# Substitutions in a minibinder against a Sphingomonas TonB C-terminal domain-containing protein

The target is a TonB C-terminal domain-containing protein from Sphingomonas.

Target sequence: MLVLTALAFLAQEEPDQTVTTAPRPIHGEPWITDRDYPPEAGRNRVRTTVRIALQVGEEGEVTGCRIIRSGGTRLLDHETCRLVSKRARFTPAIGPAGSFTAEYQTTIHWPPRARR

Starting binder: MEKEVKIFIDEDGNLWVVIEFPPERRETEDGIEYLYRDVLFVYDPKTKEARYTVFYLKKEAEDAEEYIIYSEEEYYPKNLEELLKKVKEFLKQ

The predicted pose of the binder on its target:
């Protein structure tokens, strides 16, 4: 019977278990307004959503935008990313070595939901 | 492989022009990427402000729903004439 030397795992670098704070929006969502809804061929402004991942830099600025789920057209997706990237501000992600670049995922509703 | 061009007038009278170019297929260490370039033009006739944005995006499959907008370049032509000159330049590509 072989004795398992699991202690070798204790010698390697464990994943960082200290608290890591995720990016948080400073002024909250939504970042868009009803007037921001881009036109489509015809006048049907169907209700839809765009799911995005924002890259949040070490100073809380948005440095990138990835479309996770399209809202139905690239026009709407592009305007979503453009507007949110210009308007959103964050506290940055914080880890043991200070701030770092991280993602913030969210769903943008078109038109924007009324607050409750 | 043909670009798509869409033109709209919104409720405020703004002119929108969208040019979507066909993708370029690129092989990378991690597989095939499909690179797209989309250009969005907007003109507000009330303020006479013009802008256009060039979006660079990539997908890992042509039918993929997820994609990355990895660069965007925004420009502010001085008037409608200069905006339309840029539209013509992209249409020639």
């Amino acid at each position: 019977m072989l004795v398992l030397t699991a202690l070798a795992f204790l010698a390697q670098e464990e994943p960082d278990q200290t608290v890591t704070t995720a990016p948080r929006p400073i002024h909250g969502e939504p970042w868009i307004t009803d007037r921001d809804y881009p036109p489509e061929a015809g006048r049907n402004r169907v209700r839809t959503t765009v799911r995005i991942a924002l890259q949040v830099g070490e100073e809380g600025e948005v440095t990138g935008c990835r479309i996770i789920r399209s809202g139905g057209t690239r026009l709407l997706d592009h305007e979503t990313c453009r507007l949110v990237s210009k308007r959103a501000r964050f506290t940055p992600a914080i880890g043991p070595a200070g701030s770092f670049t991280a993602e913030y995922q969210t769903t943008i509703h078109w038109p924007p939901r009324a607050r409750r | 492989m043909e670009k798509e061009v869409k033109i709209f007038i919104d409720e405020d009278g703004n002119l929108w022009v969208v040019i979507e170019f066909p993708p370029e297929r690129r092989e990378t260490e991690d597989g095939i990427e499909y690179l797209y370039r989309d250009v969005l033009f907007v003109y507000d006739p009330k303020t006479k402000e013009a802008r256009y944005t060039v979006f660079y995006l990539k997908k890992e499959a042509e039918d993929a729903e997820e994609y990355i907008i990895y660069s965007e370049e925004e420009y502010y032509p001085k008037n409608l004439e200069e905006l339309l000159k840029k539209v013509k330049e992209f249409l020639k590509q």

All structures and binding outcomes here are computed predictions, not assay measurements.

## Asp12Leu/Arg51Gln

The binder's Asp12, in a loop, and Arg51, on strand 5, form salt bridges with target Arg35 and Glu79, respectively. Per the model, Asp12Leu/Arg51Gln probably lowers affinity, so the starting design remains the running best. The mutant cannot be placed reliably on the target. Lost charge pairing is a plausible cause, though neither substitution is tested alone.

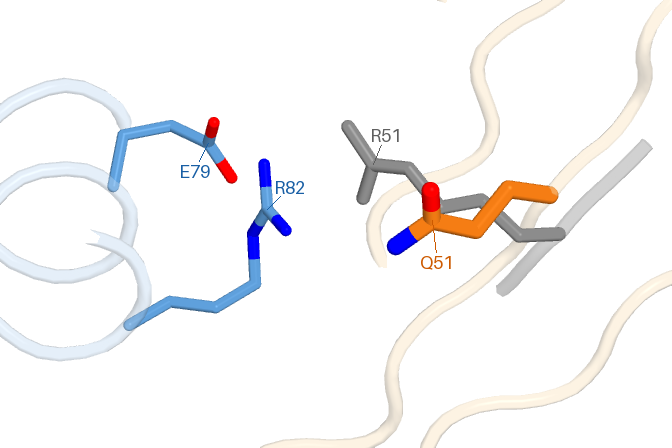
Arg51Gln, with the old side chain gray, the new one orange, and target Glu79 and Arg82 blue. These views use one predicted model apiece and draw its polar contacts as dashes; the text follows the consensus of the predictions, so the two can differ.

## Glu74Asp

On strand 6, binder Glu74 pairs with target Arg82. Predicted binding after Glu74Asp remains comparable, and the mutant is set aside. The shorter acid keeps that salt bridge and adds one to target Lys86, so an extra charge pair need not bring a gain.

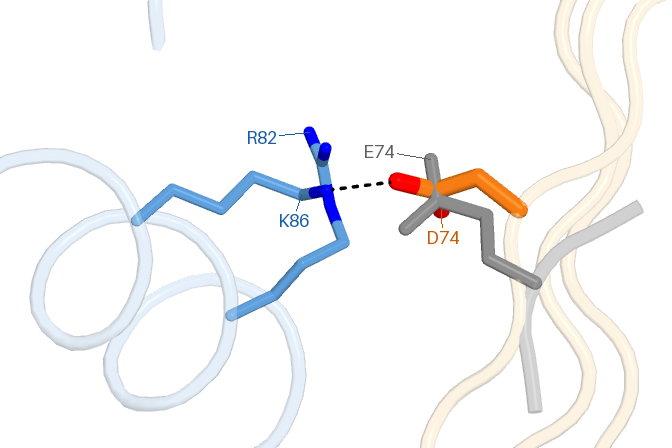
Glu74Asp beside target Arg82 and Lys86.

## Glu72Phe

Binder Glu72, also on strand 6, only grazes target Arg82. With Glu72Phe, binding is expected to increase, and this mutant becomes the running best. The ring rests against target Arg82 and Ser85, while binder Thr53 meets Arg82 and binder Tyr76 hydrogen-bonds to target Lys86. Phenylalanine probably covers surface that glutamate leaves exposed.

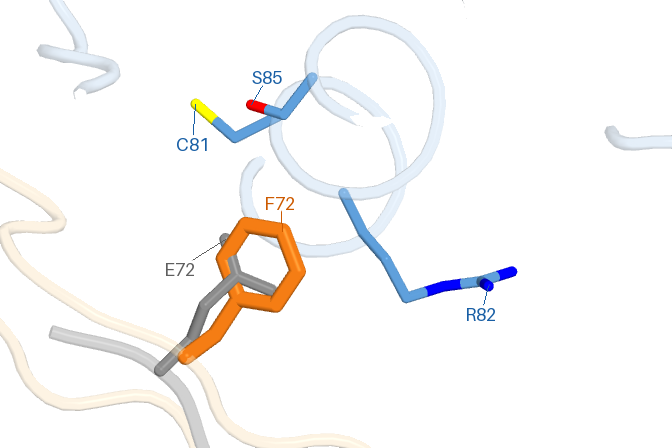
Glu72Phe with target Cys81, Arg82 and Ser85.

## Phe55Leu

Binder Phe55, on strand 5, lies against target His78 and Arg82. The prediction for Phe55Leu is sharply reduced binding, so phenylalanine stays. No dependable bound structure emerges. Leucine is also hydrophobic, which suggests that the ring's size and flat face matter against this target helix.

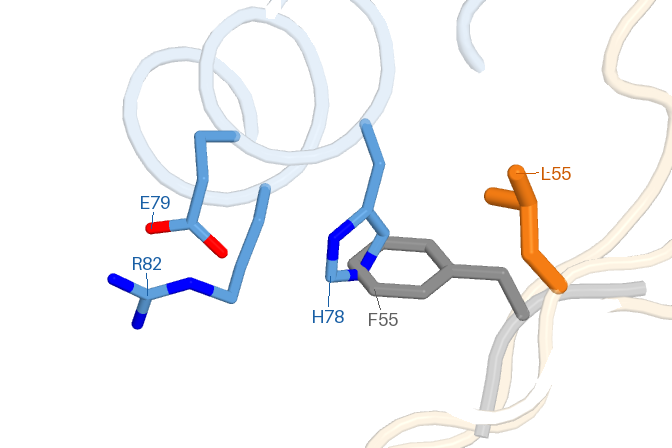
Phe55Leu facing target His78, Glu79 and Arg82.

## Ile68Glu/Glu74Asp

On the binder's strand 6, Ile68 contacts target Arg66, and Glu74 now pairs with target Arg82 and Lys86. For Ile68Glu/Glu74Asp, computed affinity rises above the running best, and both substitutions are carried forward. The new glutamate only brushes target Cys65 and Arg66, while the aspartate keeps the salt bridges and nestles against Arg82. Added negative charge may suit this basic surface. Glu74Asp alone made no difference earlier, but that design lacked Phe72, so the credit remains uncertain.

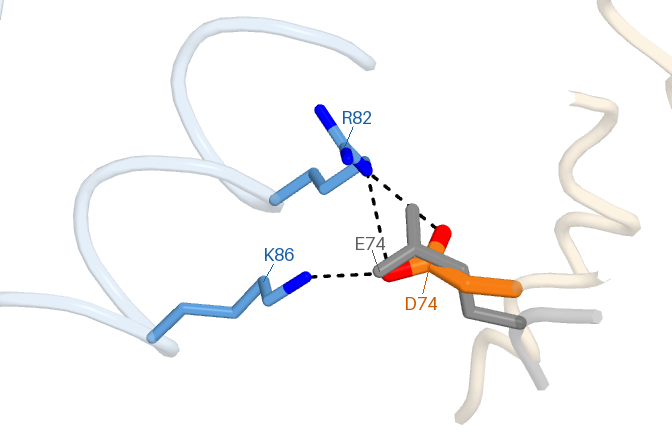
Glu74Asp in the double mutant, with target Arg82 and Lys86.

## Glu11Met

Glu11, in a binder loop, forms a salt bridge with target Arg45. According to the model, Glu11Met probably does not alter affinity, and it is not kept. Methionine finds no lasting partner, suggesting that the bridge contributes little, as is common for charge pairs exposed to water.

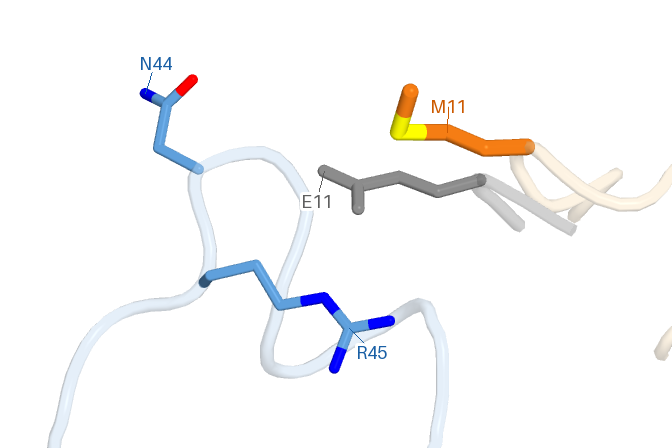
Glu11Met near target Asn44 and Arg45.

## Tyr67Phe/Ile69Ser

Binder Tyr67 and Ile69, on strand 6, make backbone hydrogen bonds with target Ile67 and Cys65, respectively. The tyrosine also hydrogen-bonds to target Asp77, and the isoleucine sits against target Ile67, His78 and Cys81. Modelled binding deteriorates after Tyr67Phe/Ile69Ser, and the running best stands. The backbone pairing survives, but the bond to Asp77 goes, and serine retains only the Cys81 packing. Lost hydrophobic bulk may be responsible, though this mutant cannot separate the substitutions.

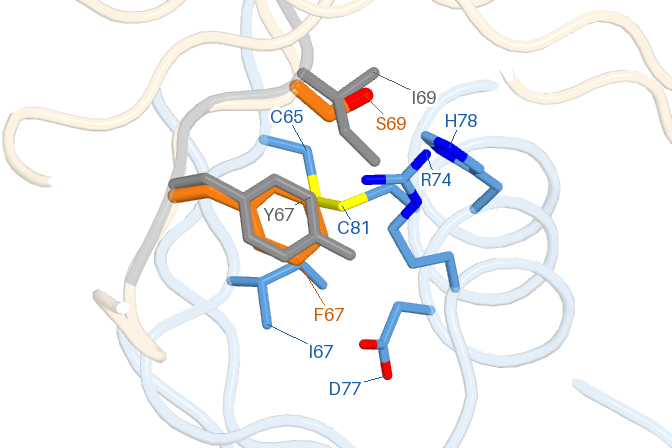
Tyr67Phe/Ile69Ser with target Cys65, Ile67, Arg74, Asp77, His78 and Cys81.

## Leu40His

Binder Leu40, on strand 4, touches target Leu75 and Glu79. With Leu40His, binding is expected to stay level, so leucine is retained. Histidine meets target Leu75 and His78, the binder shifts, and its Asp38 loses a hydrogen bond to His78. The gains and losses may cancel.

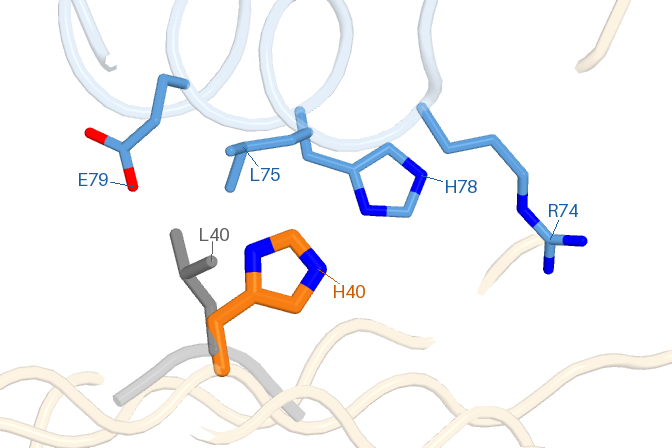
Leu40His beside target Arg74, Leu75, His78 and Glu79.

## Glu11Gln

Glu11Gln removes the charge from the binder loop residue that pairs with target Arg45. The predicted effect on binding is negligible, and glutamate stays. Glutamine merely skims target Arg43, Asn44 and Arg45, again implying a dispensable salt bridge.

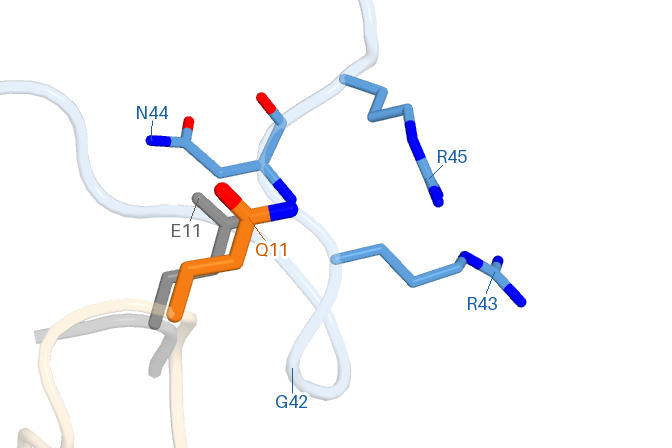
Glu11Gln near target Gly42, Arg43, Asn44 and Arg45.

## Val18Phe

In the running best, Val18 on strand 2 has no consistent contact with the target. Val18Phe increases computed affinity and is carried forward. The ring reaches target Arg74, Leu75 and His78, and binder Tyr36 also meets that arginine. Filling space beyond valine's reach apparently outweighs the lost contacts of binder Trp16 with target Leu75 and binder Glu66 with target Arg66.

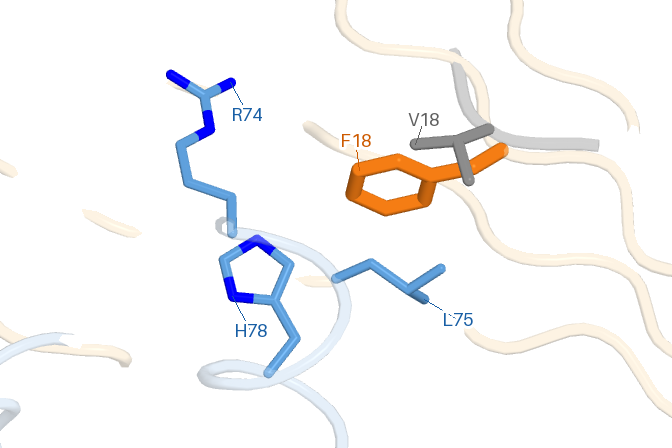
Val18Phe with target Arg74, Leu75 and His78.

## Leu57Ile/Asp74Thr

Binder Leu57, on strand 5, touches target His78, while binder Asp74 bridges to target Arg82 and Lys86. The model indicates that Leu57Ile/Asp74Thr probably lowers affinity, so neither is adopted. Isoleucine still contacts His78, but threonine loses the salt bridges and hardly reaches Arg82. The missing charge is the likelier cause, although isoleucine's different branching could contribute.

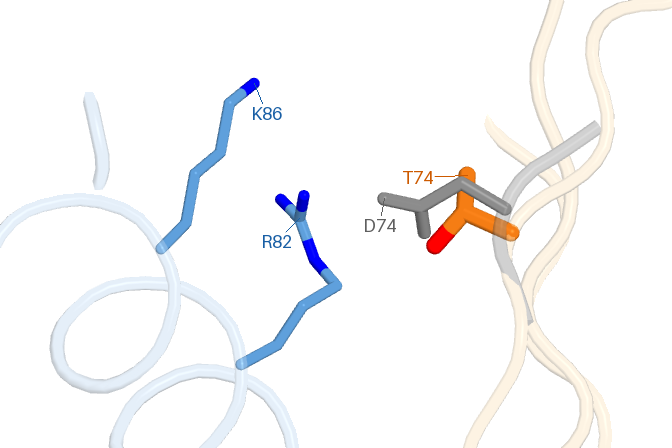
Asp74Thr beside target Arg82 and Lys86.

## Asp38Thr/Arg51Lys

Binder Asp38, on strand 4, pairs with target Arg74 and hydrogen-bonds to target His78. Binder Arg51 pairs with target Glu79 and leans on target Arg82. Predicted binding deteriorates severely after Asp38Thr/Arg51Lys, and the mutant is dropped. Its bound arrangement is too uncertain to read. Threonine removes a charge and lysine alters reach and hydrogen bonding, so either could be responsible.

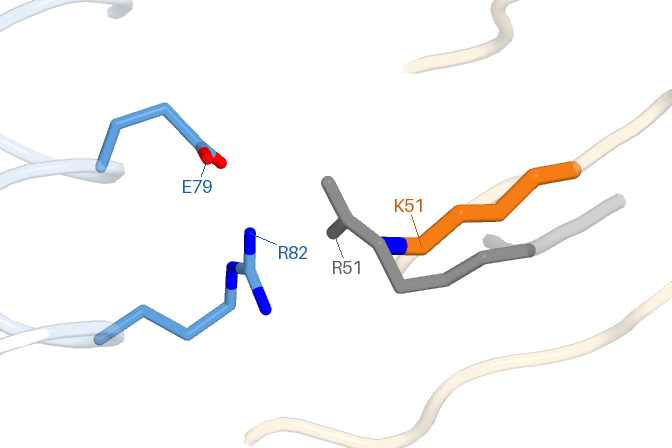
Arg51Lys with target Glu79 and Arg82.

## Tyr56Glu

Binder Tyr56, on strand 5, makes no sustained target contact. With Tyr56Glu, binding is expected to match the running best, which stays unchanged. Glutamate finds no partner either. Side chains alternate sides along a strand, so this one probably points away from the target.

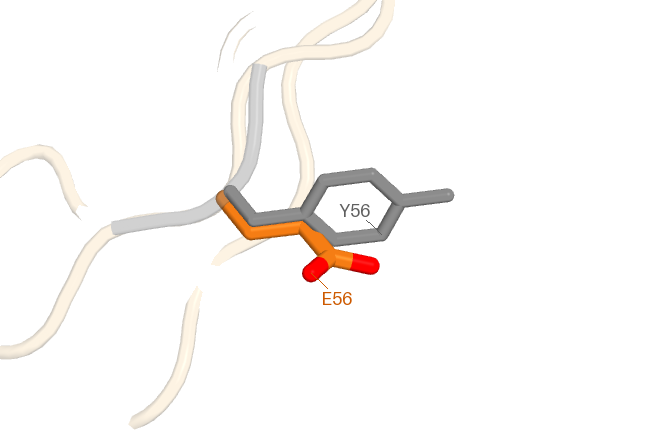
Tyr56Glu, with no target residue near enough to draw.

## Leu57Phe

Next along the strand, binder Leu57 rests on target His78. The prediction for Leu57Phe is enhanced binding, making this the running best. The ring spans target Arg74 and His78, while binder Tyr67 switches its hydrogen bond from target Asp77 to His78. An aromatic face probably suits the flat groups of arginine and histidine, even though binder Tyr36 loses touch with that arginine.

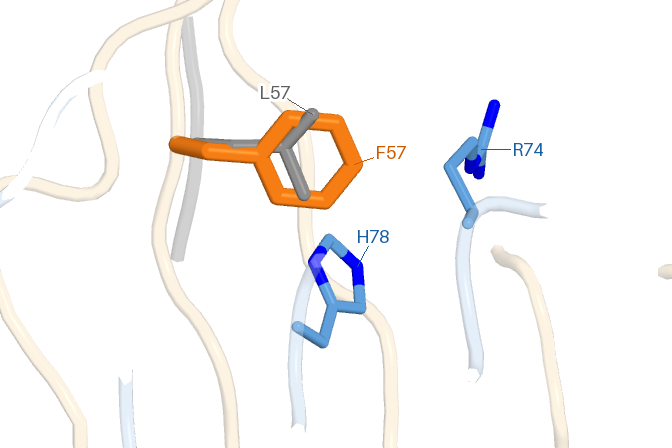
Leu57Phe facing target Arg74 and His78.

## Glu11Arg

Glu11Arg reverses the charge of the binder residue paired with target Arg45. Computed affinity matches the running best, and the substitution is left out. The new arginine lies against Arg45 despite their like charges. Packing may offset the repulsion, or this loop position may simply matter little.

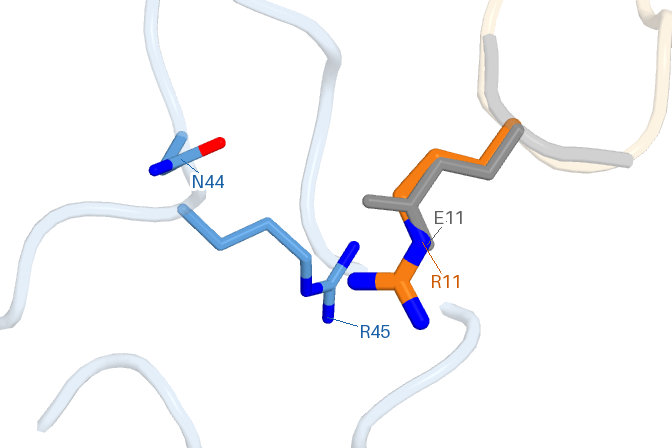
Glu11Arg near target Asn44 and Arg45.

## Glu20Thr

Binder Glu20, on strand 2, lies along target Arg74 and forms a salt bridge with it. Per the model, Glu20Thr probably leaves affinity unchanged, so glutamate remains. Threonine scarcely reaches the arginine, for which binder Asp38 may be a sufficient charge partner.

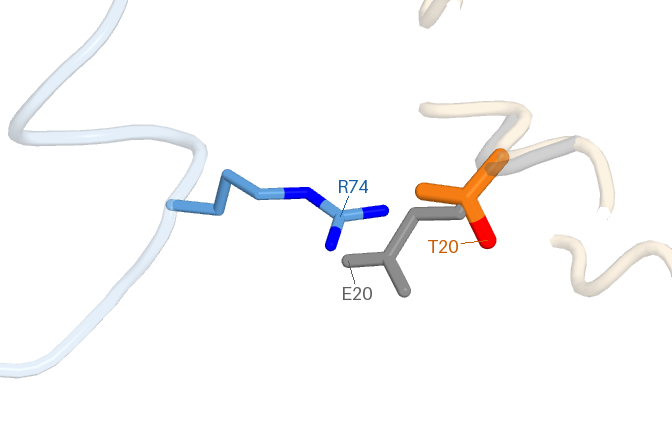
Glu20Thr beside target Arg74.

## Tyr67Leu

Binder Tyr67 now contacts target Ile67 and His78, hydrogen-bonding to the histidine and to the isoleucine's backbone. Modelled binding after Tyr67Leu remains comparable, and tyrosine is retained. Leucine loses His78 but preserves the backbone bond and packing with target Ile67, suggesting that neither ring nor hydroxyl is essential. This also hints that Ile69Ser drove the earlier double mutant's decline.

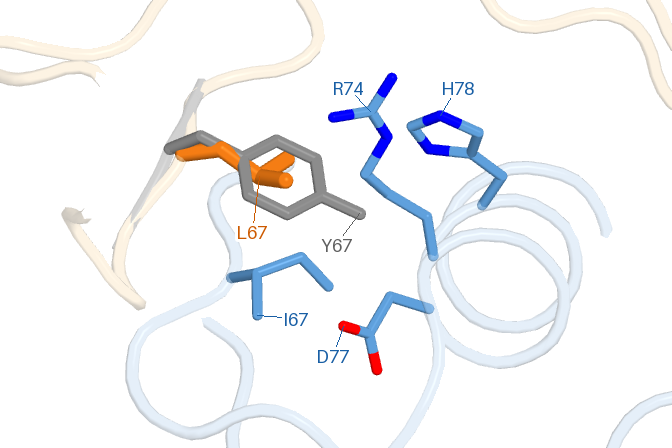
Tyr67Leu with target Ile67, Arg74, Asp77 and His78.

## Phe55Gln

Binder Phe55 still covers target His78 and Arg82. With Phe55Gln, binding is expected to decrease, so the running best holds. Glutamine keeps contact with His78 but not Arg82, and binder Tyr67 turns from His78 back to target Asp77. Together with Phe55Leu, this suggests that the site needs a broad ring.

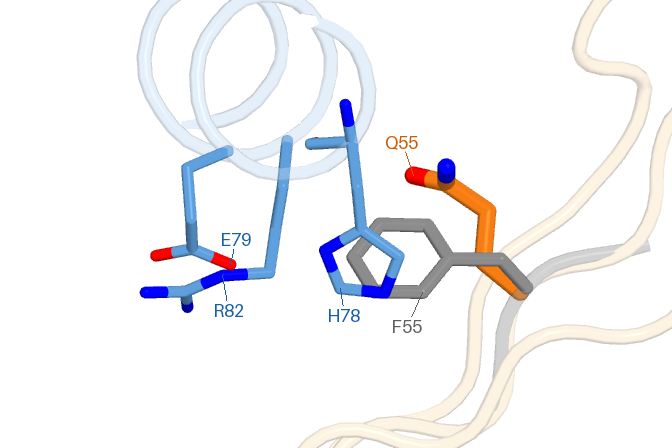
Phe55Gln facing target His78, Glu79 and Arg82.

## Glu65Phe

Glu65, in a binder loop, touches target Ser70 and hydrogen-bonds to its backbone. Glu65Phe is predicted to do essentially nothing to binding and is not adopted. The ring only grazes target Ile67, so it probably finds little surface to bury.

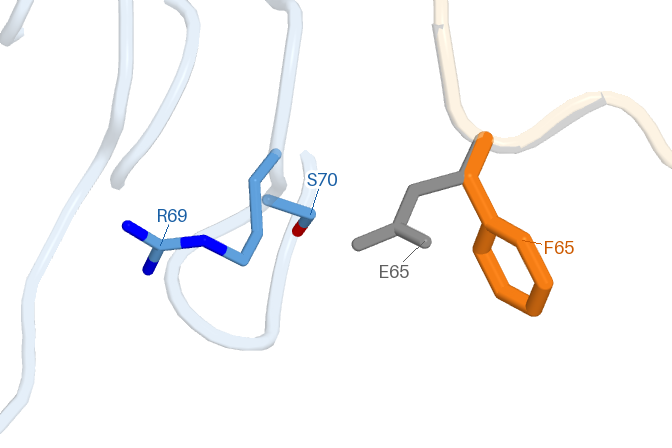
Glu65Phe near target Arg69 and Ser70.

## The design with Val18Phe/Leu57Phe/Ile68Glu/Glu72Phe/Glu74Asp

The overall best design carries these five substitutions. It is predicted to bind far better than the starting design, and its interface is modelled with confidence.

Final binder: MEKEVKIFIDEDGNLWVFIEFPPERRETEDGIEYLYRDVLFVYDPKTKEARYTVFYFKKEAEDAEEYEIYSFEDYYPKNLEELLKKVKEFLKQ

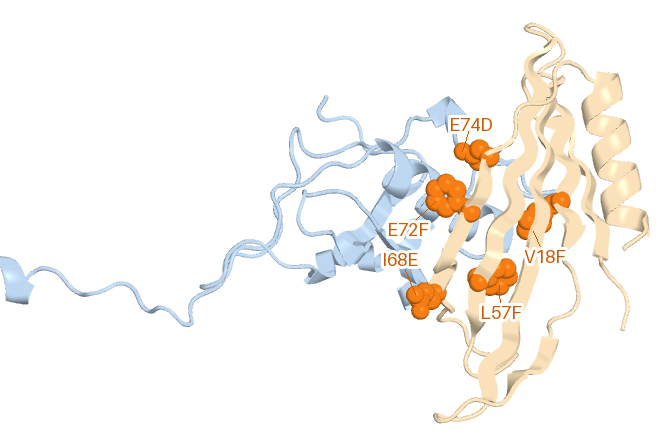
The final complex, with the target pale blue, the binder pale orange and the substituted side chains as orange spheres.

## What this target wants from a binder

The predictions favor aromatic rings along the target helix from Arg74 to Lys86. Binder Phe18 and Phe57 cover target Arg74 and His78, binder Phe55 spans target His78 and Arg82, and binder Phe72 continues over target Arg82, Ser85 and Lys86.

Around these rings they favor complementary charges: binder Asp38 for target Arg74, binder Arg51 for target Glu79, and an acid at binder position 74 for target Arg82 and Lys86. Binder strand 6 pairs with the target backbone, apparently preferring hydrophobic bulk at its position 69 and perhaps an acid at 68. These preferences rest largely on double mutants and are less certain.

Binder positions 11, 20, 40, 56, 65 and 67 tolerate the single substitutions tried, without predicted gain. The predictions argue most directly against replacing the ring of binder Phe55, and more tentatively against shrinking its Ile69 or disturbing the charge pairs at its positions 38, 51 and 74.